Redesigning a nanobody against an Lrp/AsnC family regulator

The starting design is a nanobody that lays its CDR3 along a strand of an Lrp/AsnC family transcriptional regulator from Phocaeicola paurosaccharolyticus and covers the neighbouring helix. All structures and binding effects here are computed, not measured.

Target: MYTAIVDADRIDRGFTVYCNIGFKQINRSLTDEFREQANSWDEVTECYNVSGDFDFIMKVSVQGMKEYQEFILHKVGALEYVSRIQSIFVMETLKQSYGVRL

Starting nanobody: QVQLVESGGGLVQAGGSLRLSCTASGYTESILLWAWYRQAPGKERELVAAIGENGRGPYADSVKGRFTISRDNTKNTVSLQMDSLKPEDTAVYYCNATFAIDYYLFFYFFWGQGTQVTVSS

This is the structural model for those sequences.
């Protein structure tokens, strides 16, 4: 199995945001539903169920701030169970390593 | 702390009109996006219309040309004018608002309790 790693800056998708996602109330059913939703979104390249004050963290890659706002407002904000998002904007990638080299 | 209060629902005969209204209280910052959703018995909640800061936004295909969403930023109010109502428009209508704080660092989403719209044939 091969995975192509594409430089997002070269394909005009270099605007990267890590989103902390908070639910109103979390449970297994909503976690399963959110997993399906996140897998359906092309903007999302990583999604994790996390500990702490938020329930999930997602890596979002888009063209810019406008596209990020559209994604949050119309896709994530459409989910009744999502109550809050904290955006963590990537200003510069200082190091990035990928697993097994082919 | 933010509360959304819907009004304007009720019973109307097919072909009639209703105007829904929703007002945000408790938080005075600008609302990025207002939306109306609806949920009929046994169905999933669906988007009816949304309106952003620029006064534009999508409509569900089933309501295009019949429904009009509008917002009043000075009163923190969204409205949905519903014309040419059909029995299939019968549902609980929910107001939804999205706030952004600190230049889109934080987003918060709030929902109203819903208002019933019933369209009789």
């Amino acid at each position: 199995m091969y995975t192509a790693i594409v430089d997002a800056d070269r394909i005009d998708r270099g605007f990267t945001v890590y989103c902390n996602i908070g639910f109103k109330q979390i449970n297994r059913s909503l976690t399963d539903e959110f997993r399906e939703q996140a897998n359906s979104w092309d903007e999302v390249t990583e999604c994790y169920n996390v500990s702490g004050d938020f329930d999930f963290i997602m890596k979002v890659s888009v063209q810019g701030m406008k596209e990020y706002q559209e994604f949050i407002l119309h896709k994530v904000g459409a989910l009744e169970y999502v109550s809050r998002i904290q955006s963590i904007f990537v200003m510069e990638t200082l190091k990035q390593s990928y697993g097994v080299r082919l | 702390q933010v509360q959304l209060v819907e009004s304007g629902g009720g019973l109307v005969q097919a072909g009639g009109s209703l105007r829904l209204s929703c007002t945000a209280s408790g938080y005075t910052e600008s609302i990025l996006l207002w939306a109306w959703y609806r949920q009929a018995p046994g169905k999933e909640r669906e988007l009816v219309a949304a309106i952003g800061e620029n006064g534009r936004g999508p409509y569900a295909d089933s309501v295009k040309g019949r429904f009009t969403i509008s917002r009043d930023n000075t009163k923190n109010t969204v409205s949905l004018q519903m014309d040419s109502l059909k029995p299939e428009d019968t549902a609980v209508y929910y107001c939804n608002a999205t706030f952004a704080i600190d230049y889109y660092l934080f987003f918060y989403f709030f929902w109203g309790q819903g208002t019933q719209v019933t369209v009789s044939s």

Numbering is sequential along each chain, not by an antibody scheme. In CDR3, Tyr104, Leu105, Phe107 and Phe109 use their backbones to hydrogen-bond with target Ser87, Ile85 and Ser83. Nanobody Leu32, Leu33 and Thr98 gather around target Leu73 on the helix, while framework residues meet target Ala78 and Glu80. Each mutant is made from the template, the best nanobody so far.

1. Problem: Leu105 pairs its backbone with target Ser87, and Phe109 nestles among target Ile72, Gly77, Val82, Ser83 and Ile85. What do Leu105→Ala and Phe109→Val do together? Solution: Predicted binding is weaker. The mutant cannot be placed reliably, so its contacts are unknown. Losing the well-surrounded ring is a plausible cause, but the two changes are not separated here.

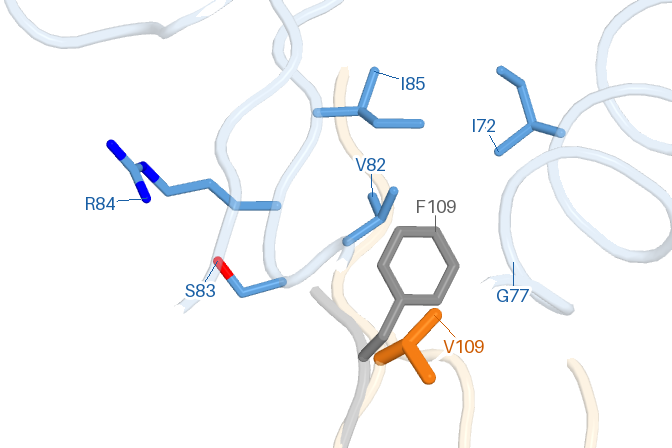
Phe109→Val overlaid on the starting pose, with the old side chain gray, the new one orange, and target residues including Ile72, Val82 and Ile85 blue. These views use one predicted model apiece and draw its polar contacts as dashes; only those that persist from model to model count as bonds in the text.

2. Problem: Leu105 meets target Ser87 through its backbone. How does Leu105→His fare alone? Solution: The mutant is less likely to bind, by the model, and its position on the target is uncertain. A polar ring may sit awkwardly beside the paired strands, though there are no contacts to confirm this.

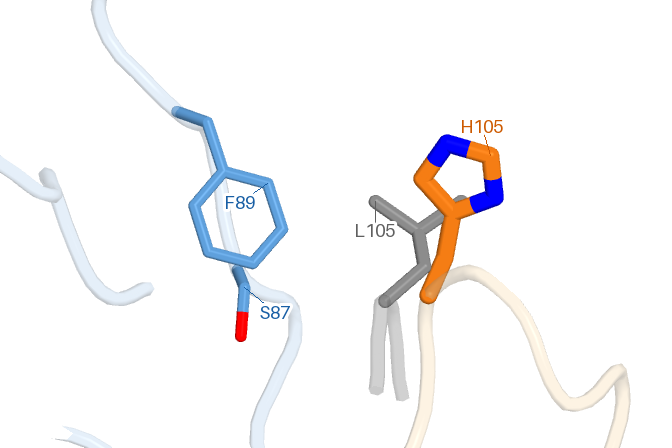
Leu105→His overlaid on the starting pose, near target Ser87 and Phe89.

3. Problem: In CDR2, Gly52 has no lasting contact and Pro58 only grazes target His74. What follows from Gly52→Leu with Pro58→Arg? Solution: Predicted binding is far stronger, and this mutant becomes the template. Arg58 forms a salt bridge with target Glu70 and lies against His74, while Leu52 brushes target Leu73. Longer side chains probably help CDR2 reach the helix, but neither change can be credited alone.

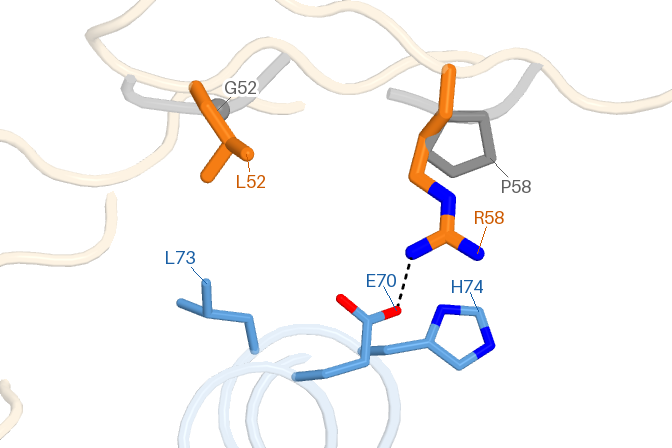
Pro58→Arg and Gly52→Leu with target Glu70, Leu73 and His74.

4. Problem: Leu32 in CDR1 now rests on target Gln69 and Leu73. What does Leu32→Ala do? Solution: It is expected to reduce affinity. Ala32 scarcely reaches target Leu73, although nanobody Phe107 picks up contact with that residue. A methyl group seems too small to cover this part of the helix as leucine does.

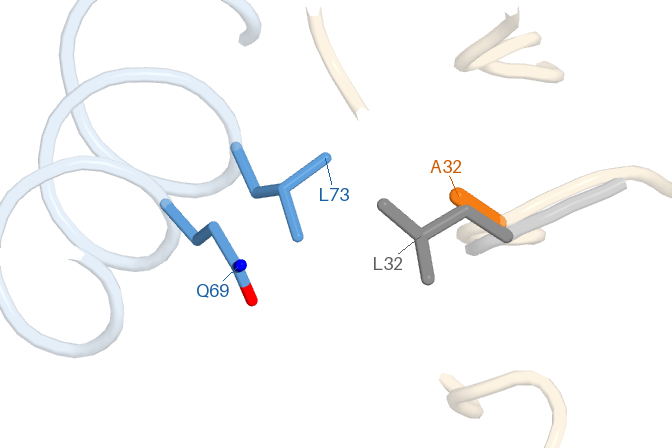
Leu32→Ala beside target Gln69 and Leu73.

5. Problem: Next in CDR1, Leu33 also leans on target Leu73. What is the effect of Leu33→Glu? Solution: The mutant is a far better predicted binder and is the new template. Glu33 still lies against target Leu73, and the salt bridge from Arg58 to target Glu70 disappears. These contacts do not explain the gain. Possibly glutamate keeps the packing with its methylene groups while offering a charge that suits the surroundings.

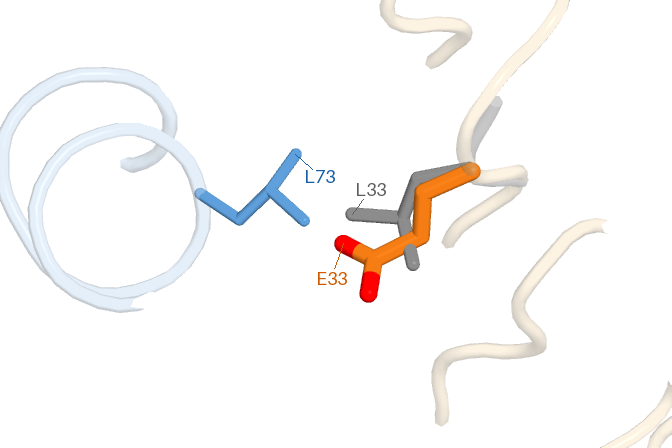
Leu33→Glu beside target Leu73.

6. Problem: Tyr104 touches target Met65 and Gln69, hydrogen-bonds to the latter, and makes a backbone bond to target Ser87. How does Tyr104→Ile compare? Solution: It is predicted to be tolerated, without a gain, so the template stays. Ile104 keeps the backbone bond and sits against target Met65, Tyr68 and Phe89. New hydrophobic contact may offset the lost polar one, or the side chain may matter little.

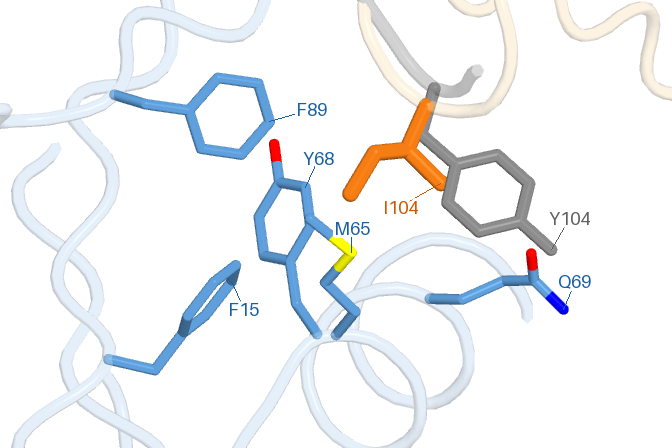
Tyr104→Ile among target Phe15, Met65, Tyr68, Gln69 and Phe89.

7. Problem: Tyr104 lies on target Met65 and Gln69, and Phe107 on target Tyr68, Ile72 and Ile85. What comes of Tyr104→Gly with Phe107→Tyr? Solution: The pair is expected to enhance affinity, and both changes enter the template. Gly104 retains only the backbone bond to target Ser87. Tyr107 keeps target Ile72 and Ile85, including the backbone pairing with the latter, but leaves Tyr68. The contacts offer no clear reason for the improvement, and either change could be responsible.

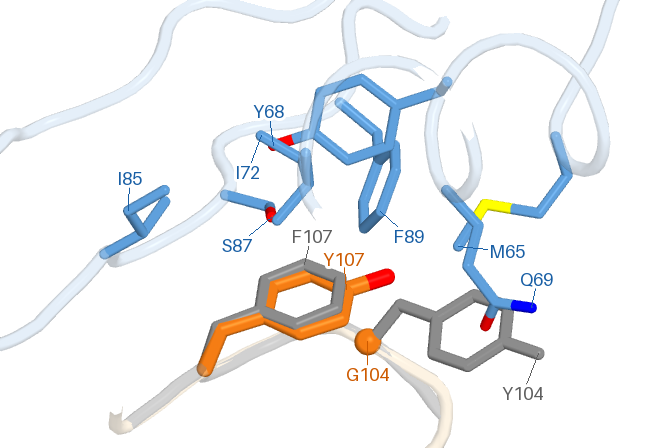
Phe107→Tyr and Tyr104→Gly with target residues including Met65, Tyr68, Ile72, Ile85 and Ser87.

8. Problem: Phe106 lies across target Gln86 on the strand. What happens with Phe106→Glu? Solution: The change is predicted to be damaging. Glu106 only skims target Ile85 and Gln86. Elsewhere, Arg58 regains its salt bridge with target Glu70 and Leu105 meets target Phe89, but these apparently do not make up for the broad surface of the ring.

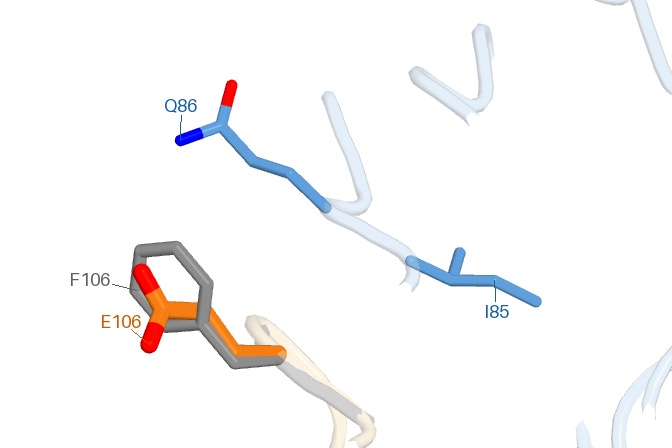
Phe106→Glu beside target Ile85 and Gln86.

9. Problem: Glu33 sits against target Leu73. What does reversing its charge with Glu33→Lys do? Solution: Predicted binding is weaker. Lys33 touches target Leu73 and His74 and hydrogen-bonds to the Leu73 backbone, while Tyr107 gains a bond to target Gln69. Since contacts are added, the likelier explanation is that this position prefers negative to positive charge, although no charged partner is evident.

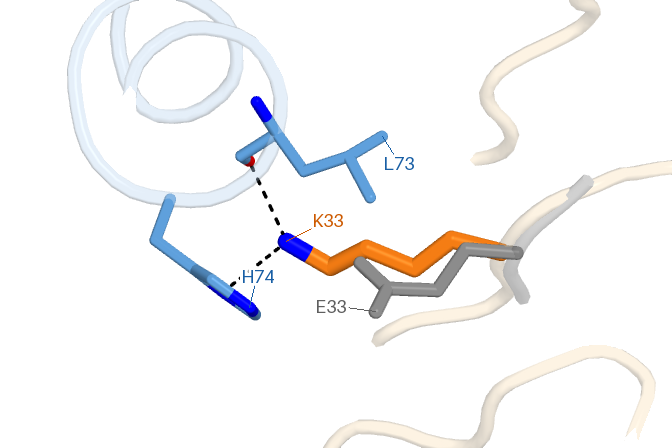
Glu33→Lys beside target Leu73 and His74.

10. Problem: Glu33 contacts target Leu73, and Leu105 pairs with target Ser87. What if Glu33→Lys comes with Leu105→Ala? Solution: This is a poorer predicted binder than the template. Ala105 preserves the backbone pairing, Lys33 and Tyr107 again bond to target Leu73 and Gln69 respectively, and Arg58 bridges to target Glu70. The result resembles that of lysine alone, which probably accounts for it.

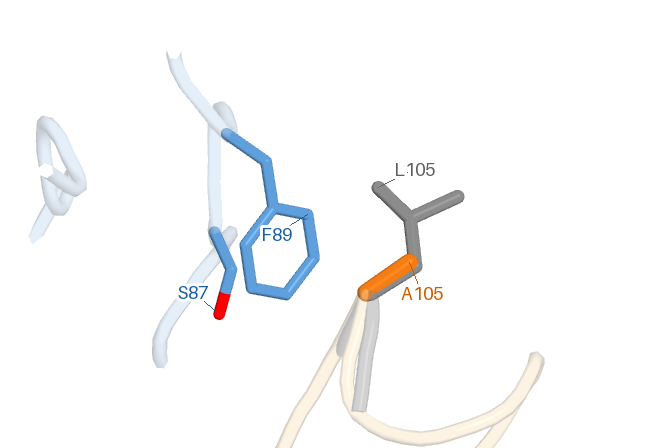
Leu105→Ala near target Ser87 and Phe89.

11. Problem: Glu33 meets target Leu73, while Phe109 lies between helix and strand, touching target Ile72, Gly77, Val82, Ser83 and Ile85. How does Glu33→Lys fare with Phe109→Val? Solution: By the model, the mutant is far less likely to bind. Val109 keeps its backbone bond to target Ser83 but packs only against Gly77. Lys33 bonds to the target Leu73 backbone, and Arg45 gains a salt bridge with target Glu80. The drop exceeds that for lysine alone, suggesting that valine leaves an important hydrophobic patch uncovered.

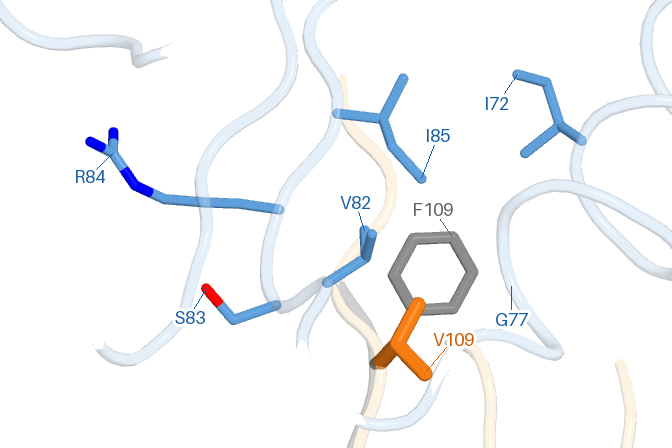
Phe109→Val among target Ile72, Gly77, Val82, Ser83, Arg84 and Ile85.

12. Problem: Asn54 in CDR2 makes no consistent contact with the target. What does Asn54→Asp do? Solution: Predicted binding is essentially unchanged, and the template keeps asparagine. Asp54 also finds no partner, so the added charge is probably too distant to matter.

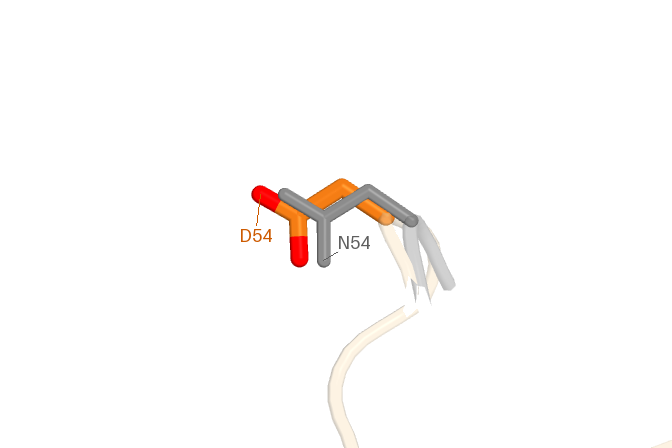
Asn54→Asp, with no target residue near enough to be drawn.

13. Problem: Glu33 rests on target Leu73, and Asn54 lies clear of the interface. What results from Glu33→Lys plus Asn54→Asp? Solution: The combination is expected to reduce affinity. Lys33 touches and hydrogen-bonds to both target Leu73 and His74, while Asp54 remains unengaged. A negative charge added elsewhere apparently cannot stand in for glutamate at position 33.

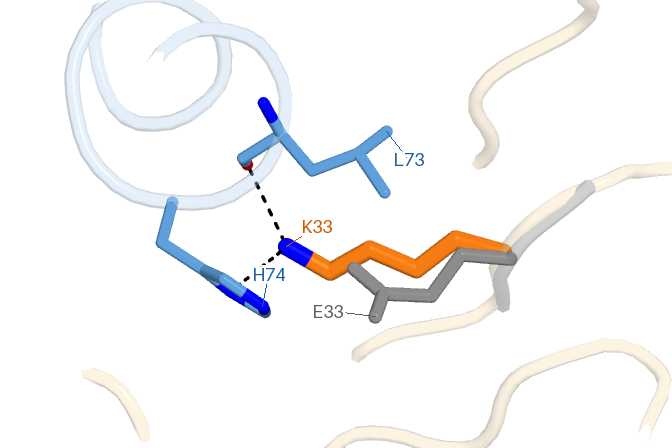
Glu33→Lys with target Leu73 and His74.

14. Problem: Leu105 shares a backbone hydrogen bond with target Ser87. What does Leu105→Ala do by itself? Solution: It is predicted to be tolerated, about level with the template, which retains leucine. Ala105 makes the same bond, which needs no large side chain. This points to Phe109→Val as the trouble in the first mutant, although that had a different template.

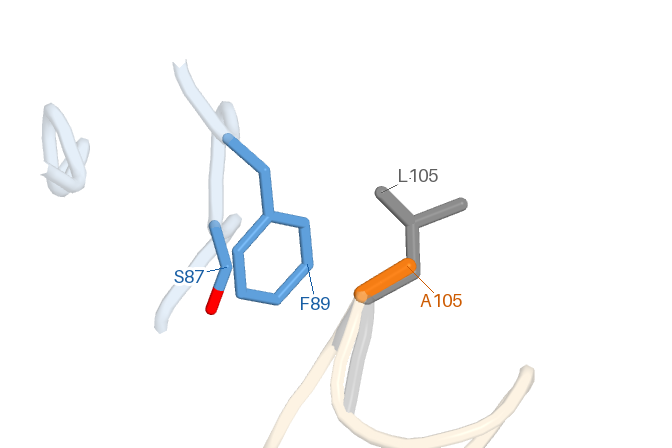
Leu105→Ala with target Ser87 and Phe89.

15. Problem: Glu33 lies on target Leu73, and Tyr103 just brushes target Met65. What about Glu33→Lys with Tyr103→Gly? Solution: The mutant is a poorer predicted binder. Gly103 stays in marginal contact with target Met65, and Lys33 bonds to the target Leu73 backbone. Arg45 and Tyr107 gain polar links to target Glu80 and Gln69. Lysine could explain the loss, leaving the effect of glycine unresolved.

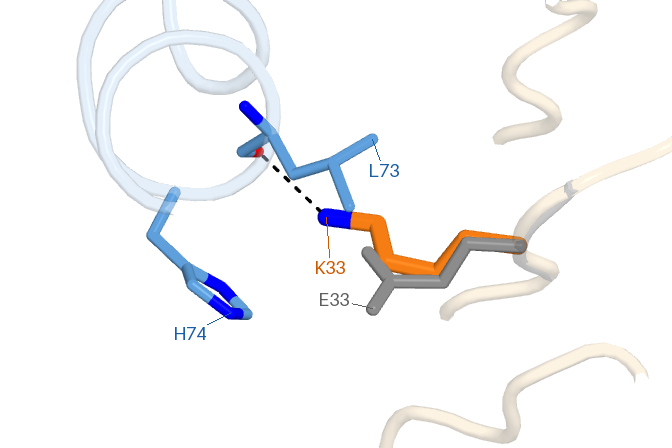
Glu33→Lys near target Leu73 and His74.

16. Problem: Asn96 grazes target Gly77, and Tyr107 covers target Ile72 and Ile85. What do Asn96→Gln and Tyr107→Gln bring? Solution: Together they are predicted to be damaging. Gln96 bonds to the target Gly77 backbone, and Glu33 and Leu47 gain contact with target His74. Gln107 keeps its backbone pairing but loses the packing, while Leu32, Gly104 and Phe109 lose their links to target Gln69, Ser87 and Ile72 respectively. Removing the ring may unsettle the wider interface, though neither change is tested alone.

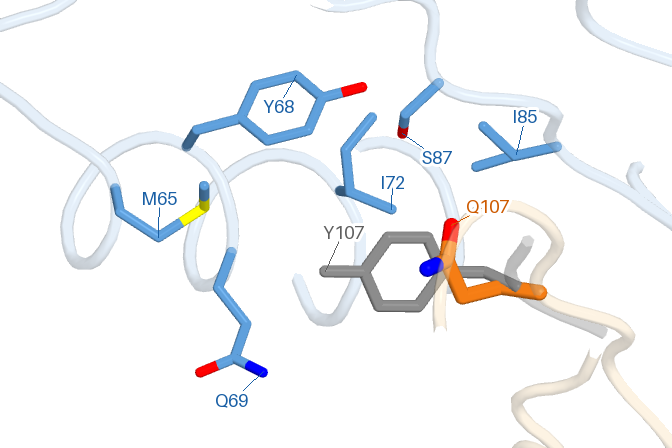
Tyr107→Gln with target residues including Tyr68, Gln69, Ile72 and Ile85.

The best design is the seventh mutant, carrying Leu33→Glu, Gly52→Leu, Pro58→Arg, Tyr104→Gly and Phe107→Tyr. It is a far better predicted binder than the start, and its interface is modelled with confidence.

Final nanobody: QVQLVESGGGLVQAGGSLRLSCTASGYTESILEWAWYRQAPGKERELVAAILENGRGRYADSVKGRFTISRDNTKNTVSLQMDSLKPEDTAVYYCNATFAIDYGLFYYFFWGQGTQVTVSS

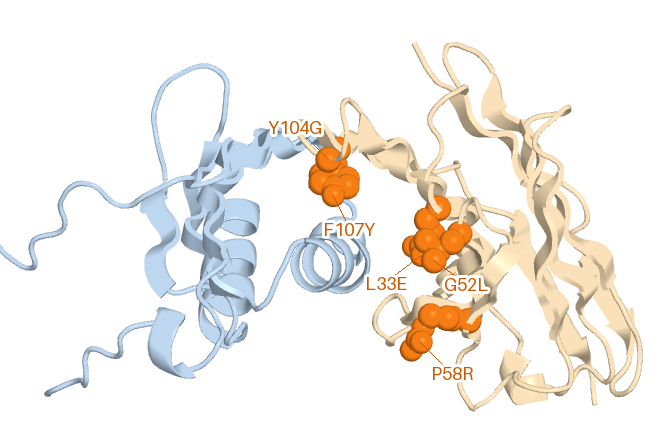
The final complex, with the target pale blue, the nanobody pale orange and side chains that differ from the start as orange spheres.

The predictions favor a binder whose CDR3 backbone, at positions 104, 105, 107 and 109, hydrogen-bonds along the target strand from Ser83 to Ser87. They favor aromatic side chains along this stretch: Phe109 among target Ile72, Val82 and Ile85, Phe106 over target Gln86, and probably a ring at 107. Binder position 104 is more permissive, accepting isoleucine, or glycine alongside Tyr107, and position 105 accepts leucine or alanine.

Around target Leu73 and His74 on the helix, the predictions favor leucine at binder position 32, glutamate at 33, and Leu52 with Arg58 as a pair. They argue against lysine or leucine at 33, alanine at 32, histidine at 105, glutamate at 106 and, on evidence from combined changes, valine at 109 and perhaps glutamine at 107. Extra hydrogen bonds or salt bridges alone are no assurance of stronger predicted binding.